The target is translation initiation factor IF-5A from Encephalitozoon, possibly a single domain of it.

Target sequence: MEKLRFEETPTSPKDIRSGNYIKIEVNGQMKSAQVLETSSVKNGKHGAAKTTISSKILSTGSNHKGIYTANDSIIVCRPEKVQLKLIDISGTSITFTDSSGSFDSVDVAGRMSSEDVNKIVQTVEGSNSESFDLSLRVLPDFYKLESVRPSSGAGGTAAGG

Starting minibinder: DDDGRMFFYDGRWFNAAELRAYQAEEIRRRRFRRLSAKLREQLQNPGGNPRFIPWAERKIAEI

Here is the predicted structure of the unmutated complex.
Amino acid sequence: MEKLRFEETPTSPKDIRSGNYIKIEVNGQMKSAQVLETSSVKNGKHGAAKTTISSKILSTGSNHKGIYTANDSIIVCRPEKVQLKLIDISGTSITFTDSSGSFDSVDVAGRMSSEDVNKIVQTVEGSNSESFDLSLRVLPDFYKLESVRPSSGAGGTAAGG
Amino acid sequence: DDDGRMFFYDGRWFNAAELRAYQAEEIRRRRFRRLSAKLREQLQNPGGNPRFIPWAERKIAEI
């Protein structure tokens, strides 16, 4: 059953494009990053091609620059926008049904920003709705909140209490 | 203990500790109602997700 997913594809450095999501190694840990720009140069007629990839690390917002050759392989991640029916949030654990109707719980601690978790909590705690439409973008080790809102016409927003 | 400040909320006056307790109870009641309504729906519609019923019963009991 699919809950939260993405695809990973080993890719030649020269085929990486701006906007791609890639895995890079930083201090011995694999990090998800979004490519900002690339450039390729060849030093002389017989020089090996070099590809420079500038990216933004999603967990920190820090810039990263990597220099690669044709022998290197870079994992490209193809994130998927996932729609869930959120039933409950307790701490950092979310419980939901997916588009196929499958039920599950996922702990997003360390995998979703505290700001996004707080948006989910505030939306759920402030509403009388029975469920919530939750839209996520799934990346390696990261879940980005796209939107959360009450899913039924009954109840609507929380009382202005 | 509070610093003597009073807060007007939901048609009445509270000190800080009373307001925190009142709002926490509101949140608990909404969660209970939400989970109970969903559990009732799944029990009346037997095509539902079988893992949901024991999960919901456990969570409601924890409230």
């Amino acid at each position: 059953m699919e809950k939260l997913r993405f695809e990973e594809t080993p890719t030649s450095p020269k085929d990486i494009r701006s906007g791609n999501y890639i895995k890079i190694e930083v201090n011995g840990q694999m990090k998800s990053a979004q490519v900002l720009e690339t450039s390729s140069v060849k030093n002389g007629k017989h020089g090996a091609a070099k590809t420079t990839i500038s990216s933004k690390i999603l967990s920190t917002g820090s810039n990263h620059k990597g220099i690669y050759t044709a022998n290197d392989s870079i994992i490209v991640c193809r994130p998927e926008k996932v729609q869930l029916k959120l039933i409950d949030i307790s701490g950092t654990s979310i419980t939901f049904t997916d588009s196929s109707g499958s039920f599950d719980s996922v702990d997003v601690a360390g995998r979703m920003s505290s700001e996004d978790v707080n948006k989910i909590v505030q939306t759920v705690e402030g509403s009388n709705s029975e469920s919530f439409d939750l839209s996520l973008r799934v990346l390696p080790d990261f879940y980005k909140l796209e939107s959360v809102r009450p899913s039924s016409g009954a109840g609507g927003t929380a009382a202005g209490g | 203990d509070d610093d003597g400040r009073m807060f007007f909320y939901d048609g009445r006056w509270f000190n800080a500790a009373e307001l925190r307790a009142y709002q926490a109870e509101e949140i608990r009641r909404r969660r209970f109602r939400r989970l109970s309504a969903k559990l009732r729906e799944q029990l009346q519609n037997p095509g539902g997700n079988p893992r949901f019923i024991p999960w919901a019963e456990r969570k409601i009991a924890e409230i």

The site combines strand residues, including Ile87, Asp88, Thr95 and Phe103, with a helix and loop running from Val124 to Ser131. The binder faces it with two helices and the loop between them. Below, residues numbered up to 63 are the binder's, and higher numbers are the target's. All structures and changes in binding come from computation, not experiment.

## Variant 1

Problem: What follows from mutating isoleucine 27 to tyrosine and arginine 31 to histidine, both in the first helix?

Solution: The variant ranks far lower than the starting design, and its pose is uncertain. Ile27 originally rests against Glu125, and Arg31 forms a salt bridge with Asp88. Histidine, shorter and mostly neutral, is probably a poor substitute in that pair, though the bulky tyrosine may also matter.

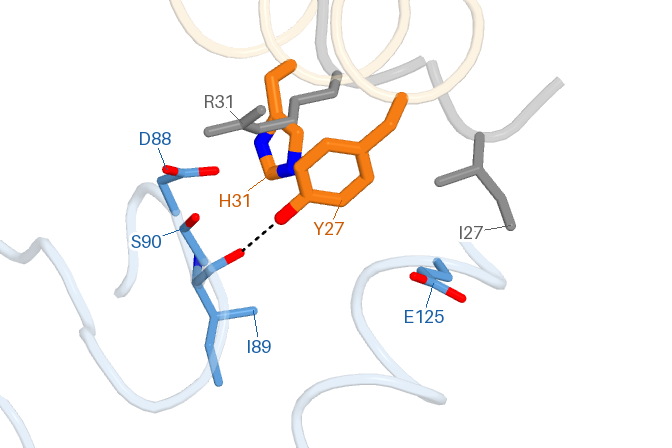
Arginine 31 to histidine and isoleucine 27 to tyrosine near Asp88 and Glu125, with old side chains gray, new ones orange and target residues blue. In every panel, a dashed line is a polar contact in that particular model; a bond that most other predictions lack is treated as absent in the text.

## Variant 2

Problem: How does the design fare with isoleucine 27 to arginine, arginine 51 to asparagine and phenylalanine 52 to leucine?

Solution: It scores far below the start and cannot be placed reliably. Besides altering the Glu125 contact, it shortens two second-helix residues: Arg51, which lies against Phe103 and hydrogen-bonds to its backbone, and Phe52, which covers Ile87 and Phe103. Less coverage of this hydrophobic patch may contribute.

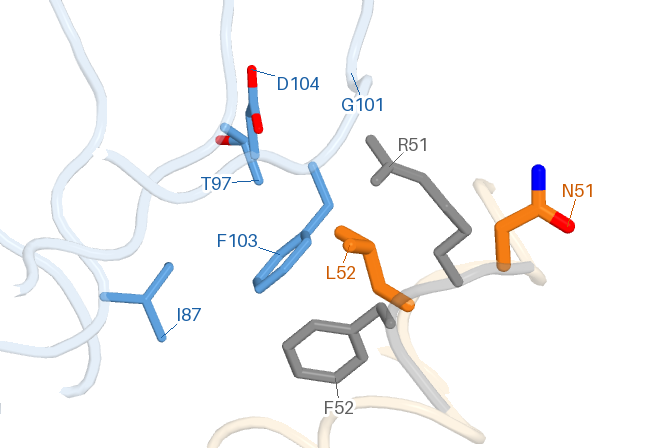
Phenylalanine 52 to leucine and arginine 51 to asparagine, with Ile87 and Phe103.

## Variant 3

Problem: What if arginine 31 to histidine comes with arginine 33 to tryptophan?

Solution: The pair is predicted to be very damaging, and no dependable pose emerges. The arginines supply the Asp88 salt bridge and a hydrogen bond to Asn128, respectively. His31 recurs from variant 1, casting suspicion on it without isolating it.

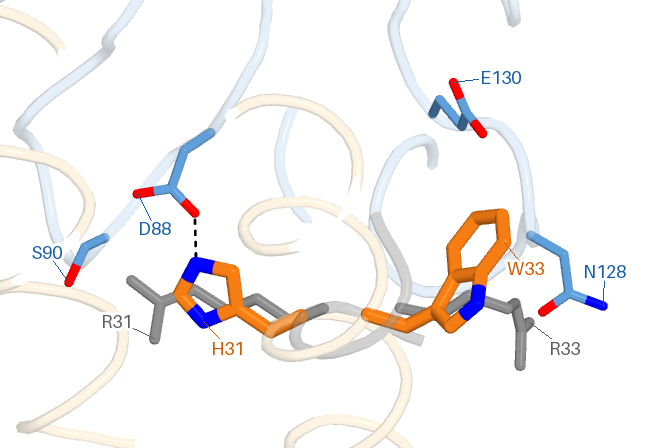
Arginine 31 to histidine and arginine 33 to tryptophan, with Asp88 and Asn128.

## Variant 4

Problem: What do arginine 33 to glutamine, leucine 35 to glycine and glutamate 41 to serine do together?

Solution: They rank far lower than the start, with the binder's placement in doubt. Arg33 bonds to Asn128, Leu35 only grazes Ile87 and Asp88, and Glu41 sits near the like-charged Glu130. Removing that repulsion ought to help, but glycine may destabilize the helix.

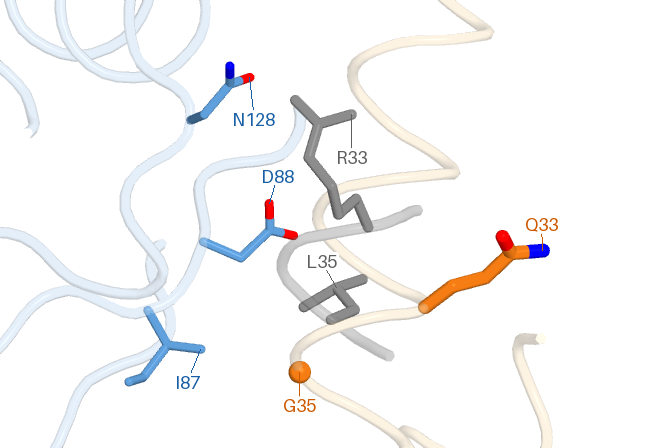
Leucine 35 to glycine and arginine 33 to glutamine, with Ile87, Asp88 and Asn128.

## Variant 5

Problem: Where does a design with arginine 33 to asparagine and lysine 38 to histidine rank?

Solution: It ranks higher and becomes the running best. Lys38 has no lasting contact, whereas His38 nestles against Ile87 and Glu130 and hydrogen-bonds to the Glu130 backbone. Asn33 gives up the bond to Asn128, which Arg30 now leans against. The Arg34–Asp88 salt bridge and the Trp55–Ile87 contact also lapse. A ring that both packs and bonds plausibly outweighs these losses, though neither mutation is tested alone.

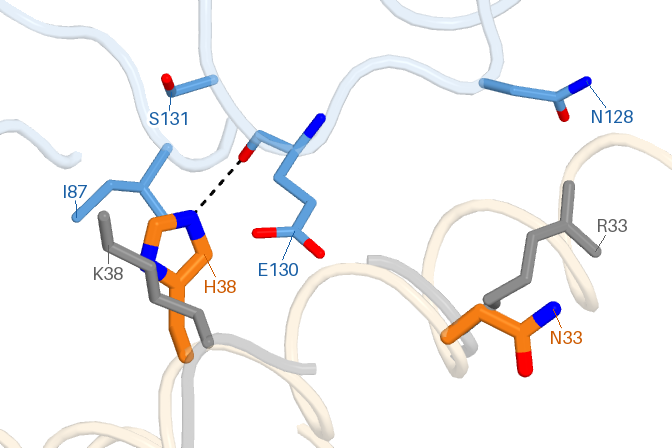
Lysine 38 to histidine and arginine 33 to asparagine, with Ile87, Asn128 and Glu130.

## Variant 6

Problem: What comes of arginine 31 to isoleucine with phenylalanine 52 to tyrosine?

Solution: The variant falls far below the running best, and its pose is unreliable. Isoleucine cannot form the Asp88 salt bridge, and tyrosine adds a polar hydroxyl to the ring that meets Phe103. Either could be costly.

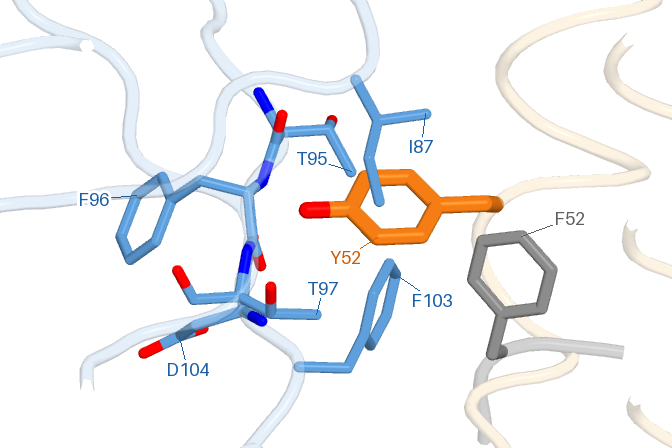
Phenylalanine 52 to tyrosine, laid onto the earlier design's pose, with Ile87, Thr97 and Phe103.

## Variant 7

Problem: What is the effect of phenylalanine 7 to tyrosine, arginine 30 to phenylalanine and asparagine 49 to aspartate?

Solution: The set is predicted to be advantageous, and all three are carried forward. Phe30 trades arginine's hydrogen bonds to Asn128 and the Glu125 backbone for packing against Ser127 and Asn128; a flat ring may suit this loop. In the binder's own loop, Asp49 keeps the Phe103 contact, adds Ser102 and makes a backbone-to-backbone hydrogen bond with Gly101. Arg34 and Trp55 gain packing with Ile87. Position 7, in a strand, has no regular contact before or after.

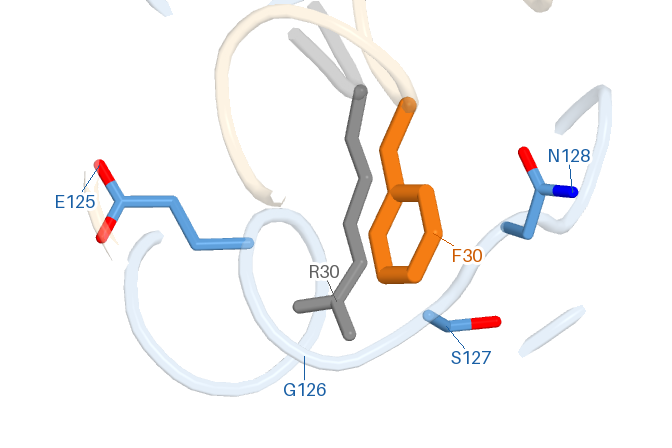
Arginine 30 to phenylalanine, with Glu125, Gly126, Ser127 and Asn128.

## Variant 8

Problem: How do isoleucine 27 to alanine and asparagine 45 to aspartate compare with the running best?

Solution: They are predicted to be tolerated, with little change, and are not kept. Alanine still reaches Glu125, so the larger side chain seems unnecessary. Loop position 45 stays out of the interface. Arg34 exchanges backbone hydrogen bonds with Val124, Ser127 and Ser129 for one with Ile87.

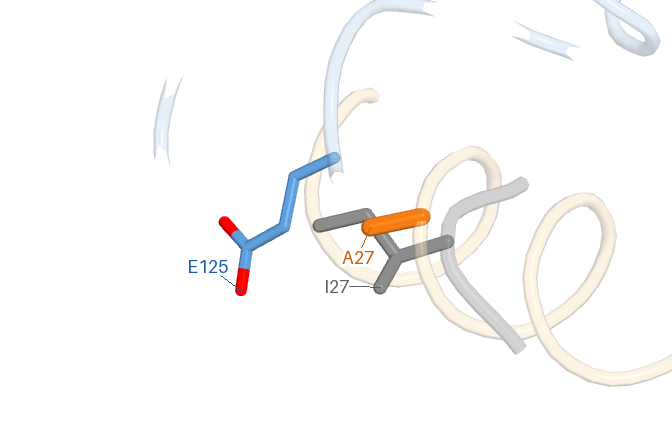
Isoleucine 27 to alanine, beside Glu125.

## Variant 9

Problem: What about isoleucine 27 to alanine with phenylalanine 32 to tyrosine and glutamate 57 to glutamine?

Solution: This scores about level with the running best, which stands. Ala27 again meets Glu125, while positions 32 and 57 never settle against the target. Arg34 shifts its bonding from Val124 and Ser127 to Ile87, and Asp49 loses its Gly101 bond, at no evident net cost.

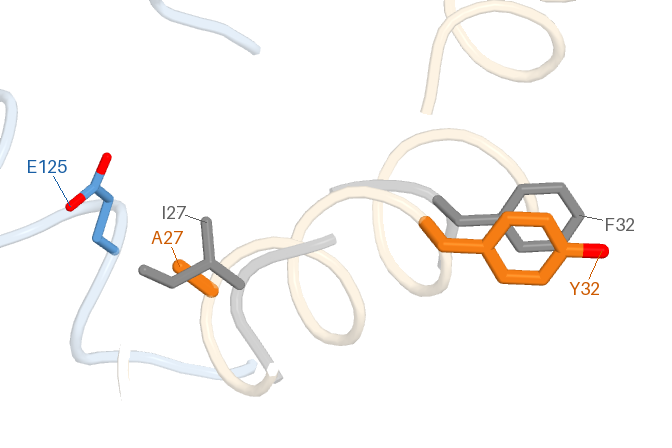
Isoleucine 27 to alanine and phenylalanine 32 to tyrosine, with Glu125.

## Variant 10

Problem: What happens with asparagine 15 to threonine and asparagine 33 to alanine?

Solution: The design ranks far lower. Loop position 15 has no persistent contact either way, and alanine removes only a glancing one with Asn128. The Asp49–Gly101 bond disappears, but variant 9 tolerates that. The contacts do not explain this drop.

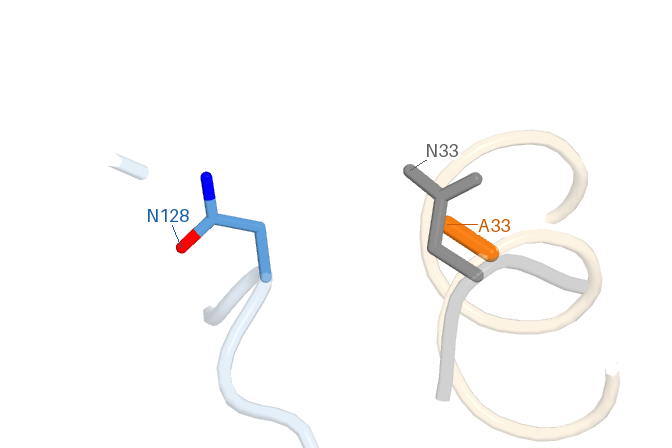
Asparagine 33 to alanine, beside Asn128.

## Variant 11

Problem: How does the binder respond to leucine 35 to tryptophan, alanine 37 to aspartate and aspartate 49 to glutamate?

Solution: The combination is predicted to be severely damaging and leaves the pose unresolved. Leu35 lies against Asp88, where tryptophan may crowd. Ala37 touches Glu130, which would likely repel an aspartate. Glutamate lengthens the residue fitted along Gly101 to Phe103.

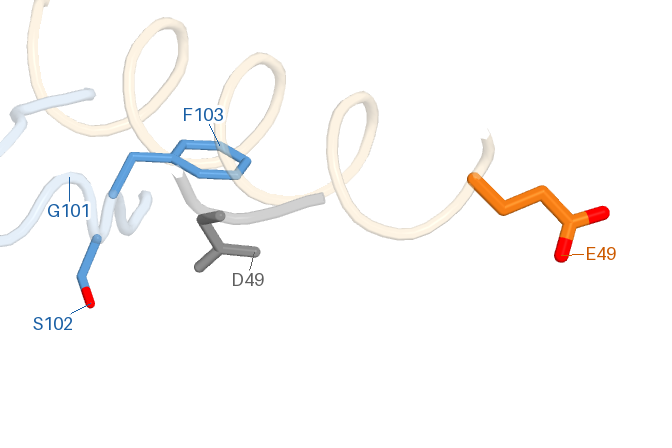
Aspartate 49 to glutamate, laid onto the earlier design's pose, with Gly101, Ser102 and Phe103.

## Variant 12

Problem: What results from phenylalanine 30 to histidine, arginine 34 to glutamate and tryptophan 55 to tyrosine?

Solution: The variant scores far below the running best, without a trustworthy pose. Arg34 lies against Ile87, Glu130 and Phe132 and hydrogen-bonds to the backbone of Val124, Ser127 and Ser129. Glutamate cannot donate such bonds and brings negative charge to an acidic site. Smaller rings may also weaken Phe30's fit to the loop and Trp55's to Ile87, Asp88, Thr95 and Phe103.

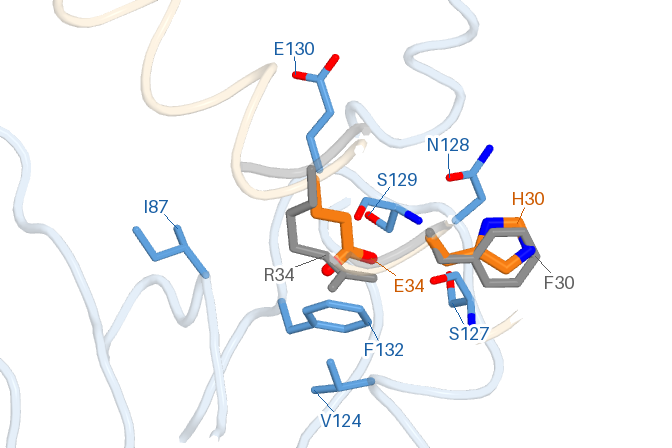
Arginine 34 to glutamate and phenylalanine 30 to histidine, laid onto the earlier design's pose, with Ile87, Asn128, Glu130 and Phe132.

## Variant 13

Problem: Where do phenylalanine 30 to serine and tryptophan 55 to methionine leave the design?

Solution: It ranks much lower. Ser30 only skims Ser127 and Asn128, and Met55 keeps just faint contact with Thr95 and Phe103. Arg34 and Asp49 lose backbone bonds too. Lys59 gains a salt bridge with Asp88 and a hydrogen bond to Thr95, but these apparently cannot replace the broad aromatic surfaces.

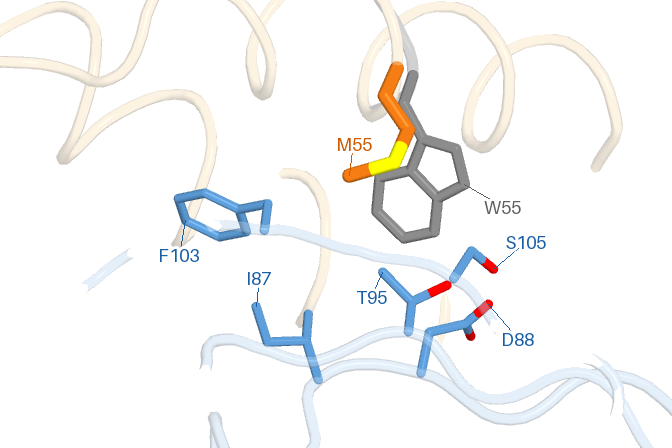
Tryptophan 55 to methionine, with Ile87, Asp88, Thr95 and Phe103.

## Variant 14

Problem: What if isoleucine 27 to alanine is paired with alanine 56 to leucine?

Solution: The pair scores above the running best and replaces it. Ala27 retains Glu125, while position 56 makes no consistent target contact as either residue. Phe52 gains Thr97. Arg34 swaps its bonds to Val124, Ser127 and Ser129 for the Ile87 backbone and now rests against Ser129. Since Ala27 brings no gain in variants 8 and 9, Leu56 may help indirectly, perhaps by steadying the second helix.

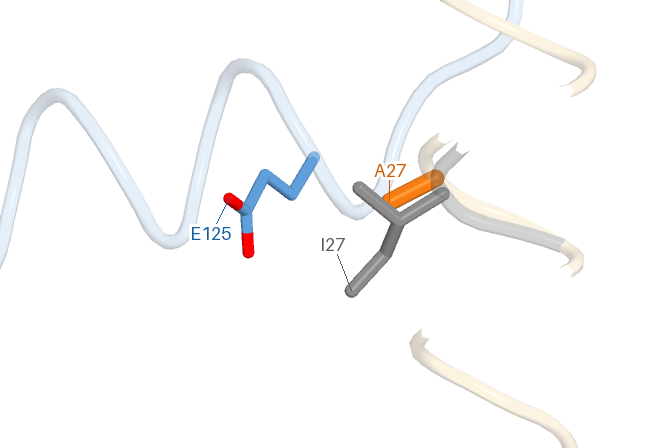
Isoleucine 27 to alanine, with the target's Glu125.

## Variant 15

Problem: How do phenylalanine 30 to proline and phenylalanine 52 to leucine fare?

Solution: They rank lower than the running best. Pro30 abandons Gly126, Ser127 and Asn128 and may distort the helix; nearby, the Ala27–Glu125 contact and a re-formed Asn33–Asn128 hydrogen bond vanish. Leu52 keeps Phe103 but no longer reaches Ile87 or Thr97. New packing by Leu35 and Arg34 seems not to compensate.

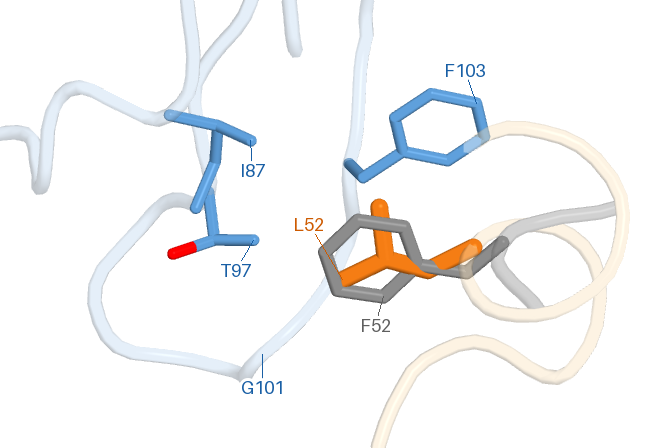
Phenylalanine 52 to leucine, with Ile87, Thr97 and Phe103.

## Variant 16

Problem: What is predicted for phenylalanine 30 to leucine, glycine 48 to serine and phenylalanine 52 to methionine?

Solution: The variant scores far below the running best. Leu30 retains only Asn128, Met52 loses Ile87, and loop residue Ser48 merely brushes Ser100 and Gly101. Asp49 and Arg51 gain bonds to the Phe103 backbone, but Asn33 loses its bond and Arg34 some packing. Hydrophobicity alone seems insufficient where the rings sat.

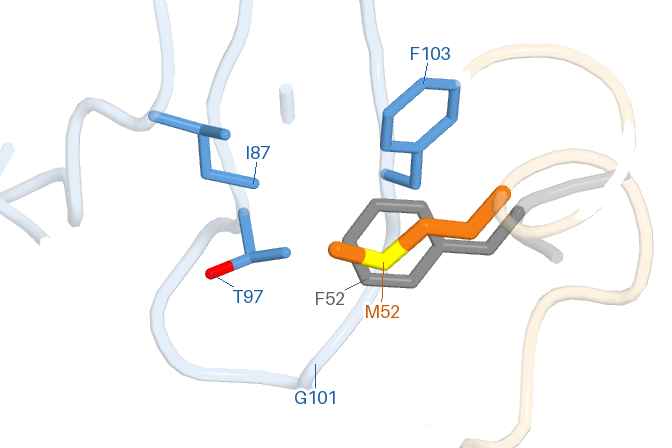
Phenylalanine 52 to methionine, with Ile87, Thr97 and Phe103.

## The best design

Variant 14 is the overall best, ranking far higher than the start with a confidently predicted interface. It carries Tyr7, Ala27, Phe30, Asn33, His38, Asp49 and Leu56.

Final sequence: DDDGRMYFYDGRWFNAAELRAYQAEEARRFRFNRLSAHLREQLQNPGGDPRFIPWLERKIAEI

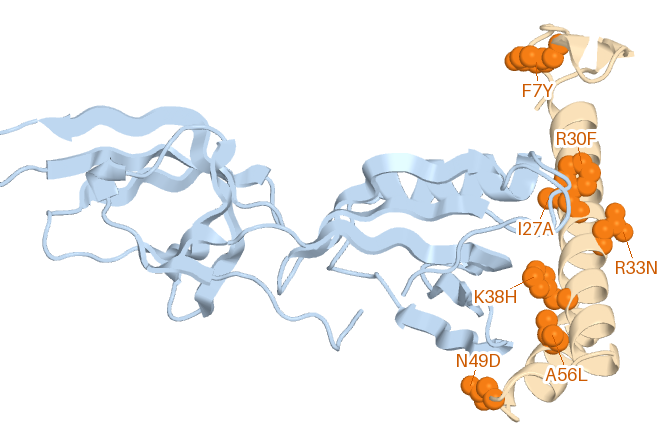
The whole final complex, with the target pale blue, the binder pale orange and side chains that differ from the start as orange spheres.

## What the target wants

The predictions favor aromatic packing in two areas: Phe52 and Trp55 over the strand surface of Ile87, Thr95, Thr97 and Phe103, and Phe30 along Gly126 to Asn128. Between them, they favor long cationic side chains, with Arg31 and Arg34 pairing with Asp88 and Arg34 also bonding to target backbone. His38 suits Ile87 and the Glu130 backbone, Asn33 offers a small polar partner for Asn128, and Asp49 and Arg51 add contact with Phe103. Alanine suffices at 27 and 37.

The predictions disfavor replacing those aromatic rings or the arginines at 31 and 34, enlarging position 27, introducing acids at 34 or 37, and putting glycine or proline into the first helix. Because the mutations always come in groups, each single-position preference remains an inference.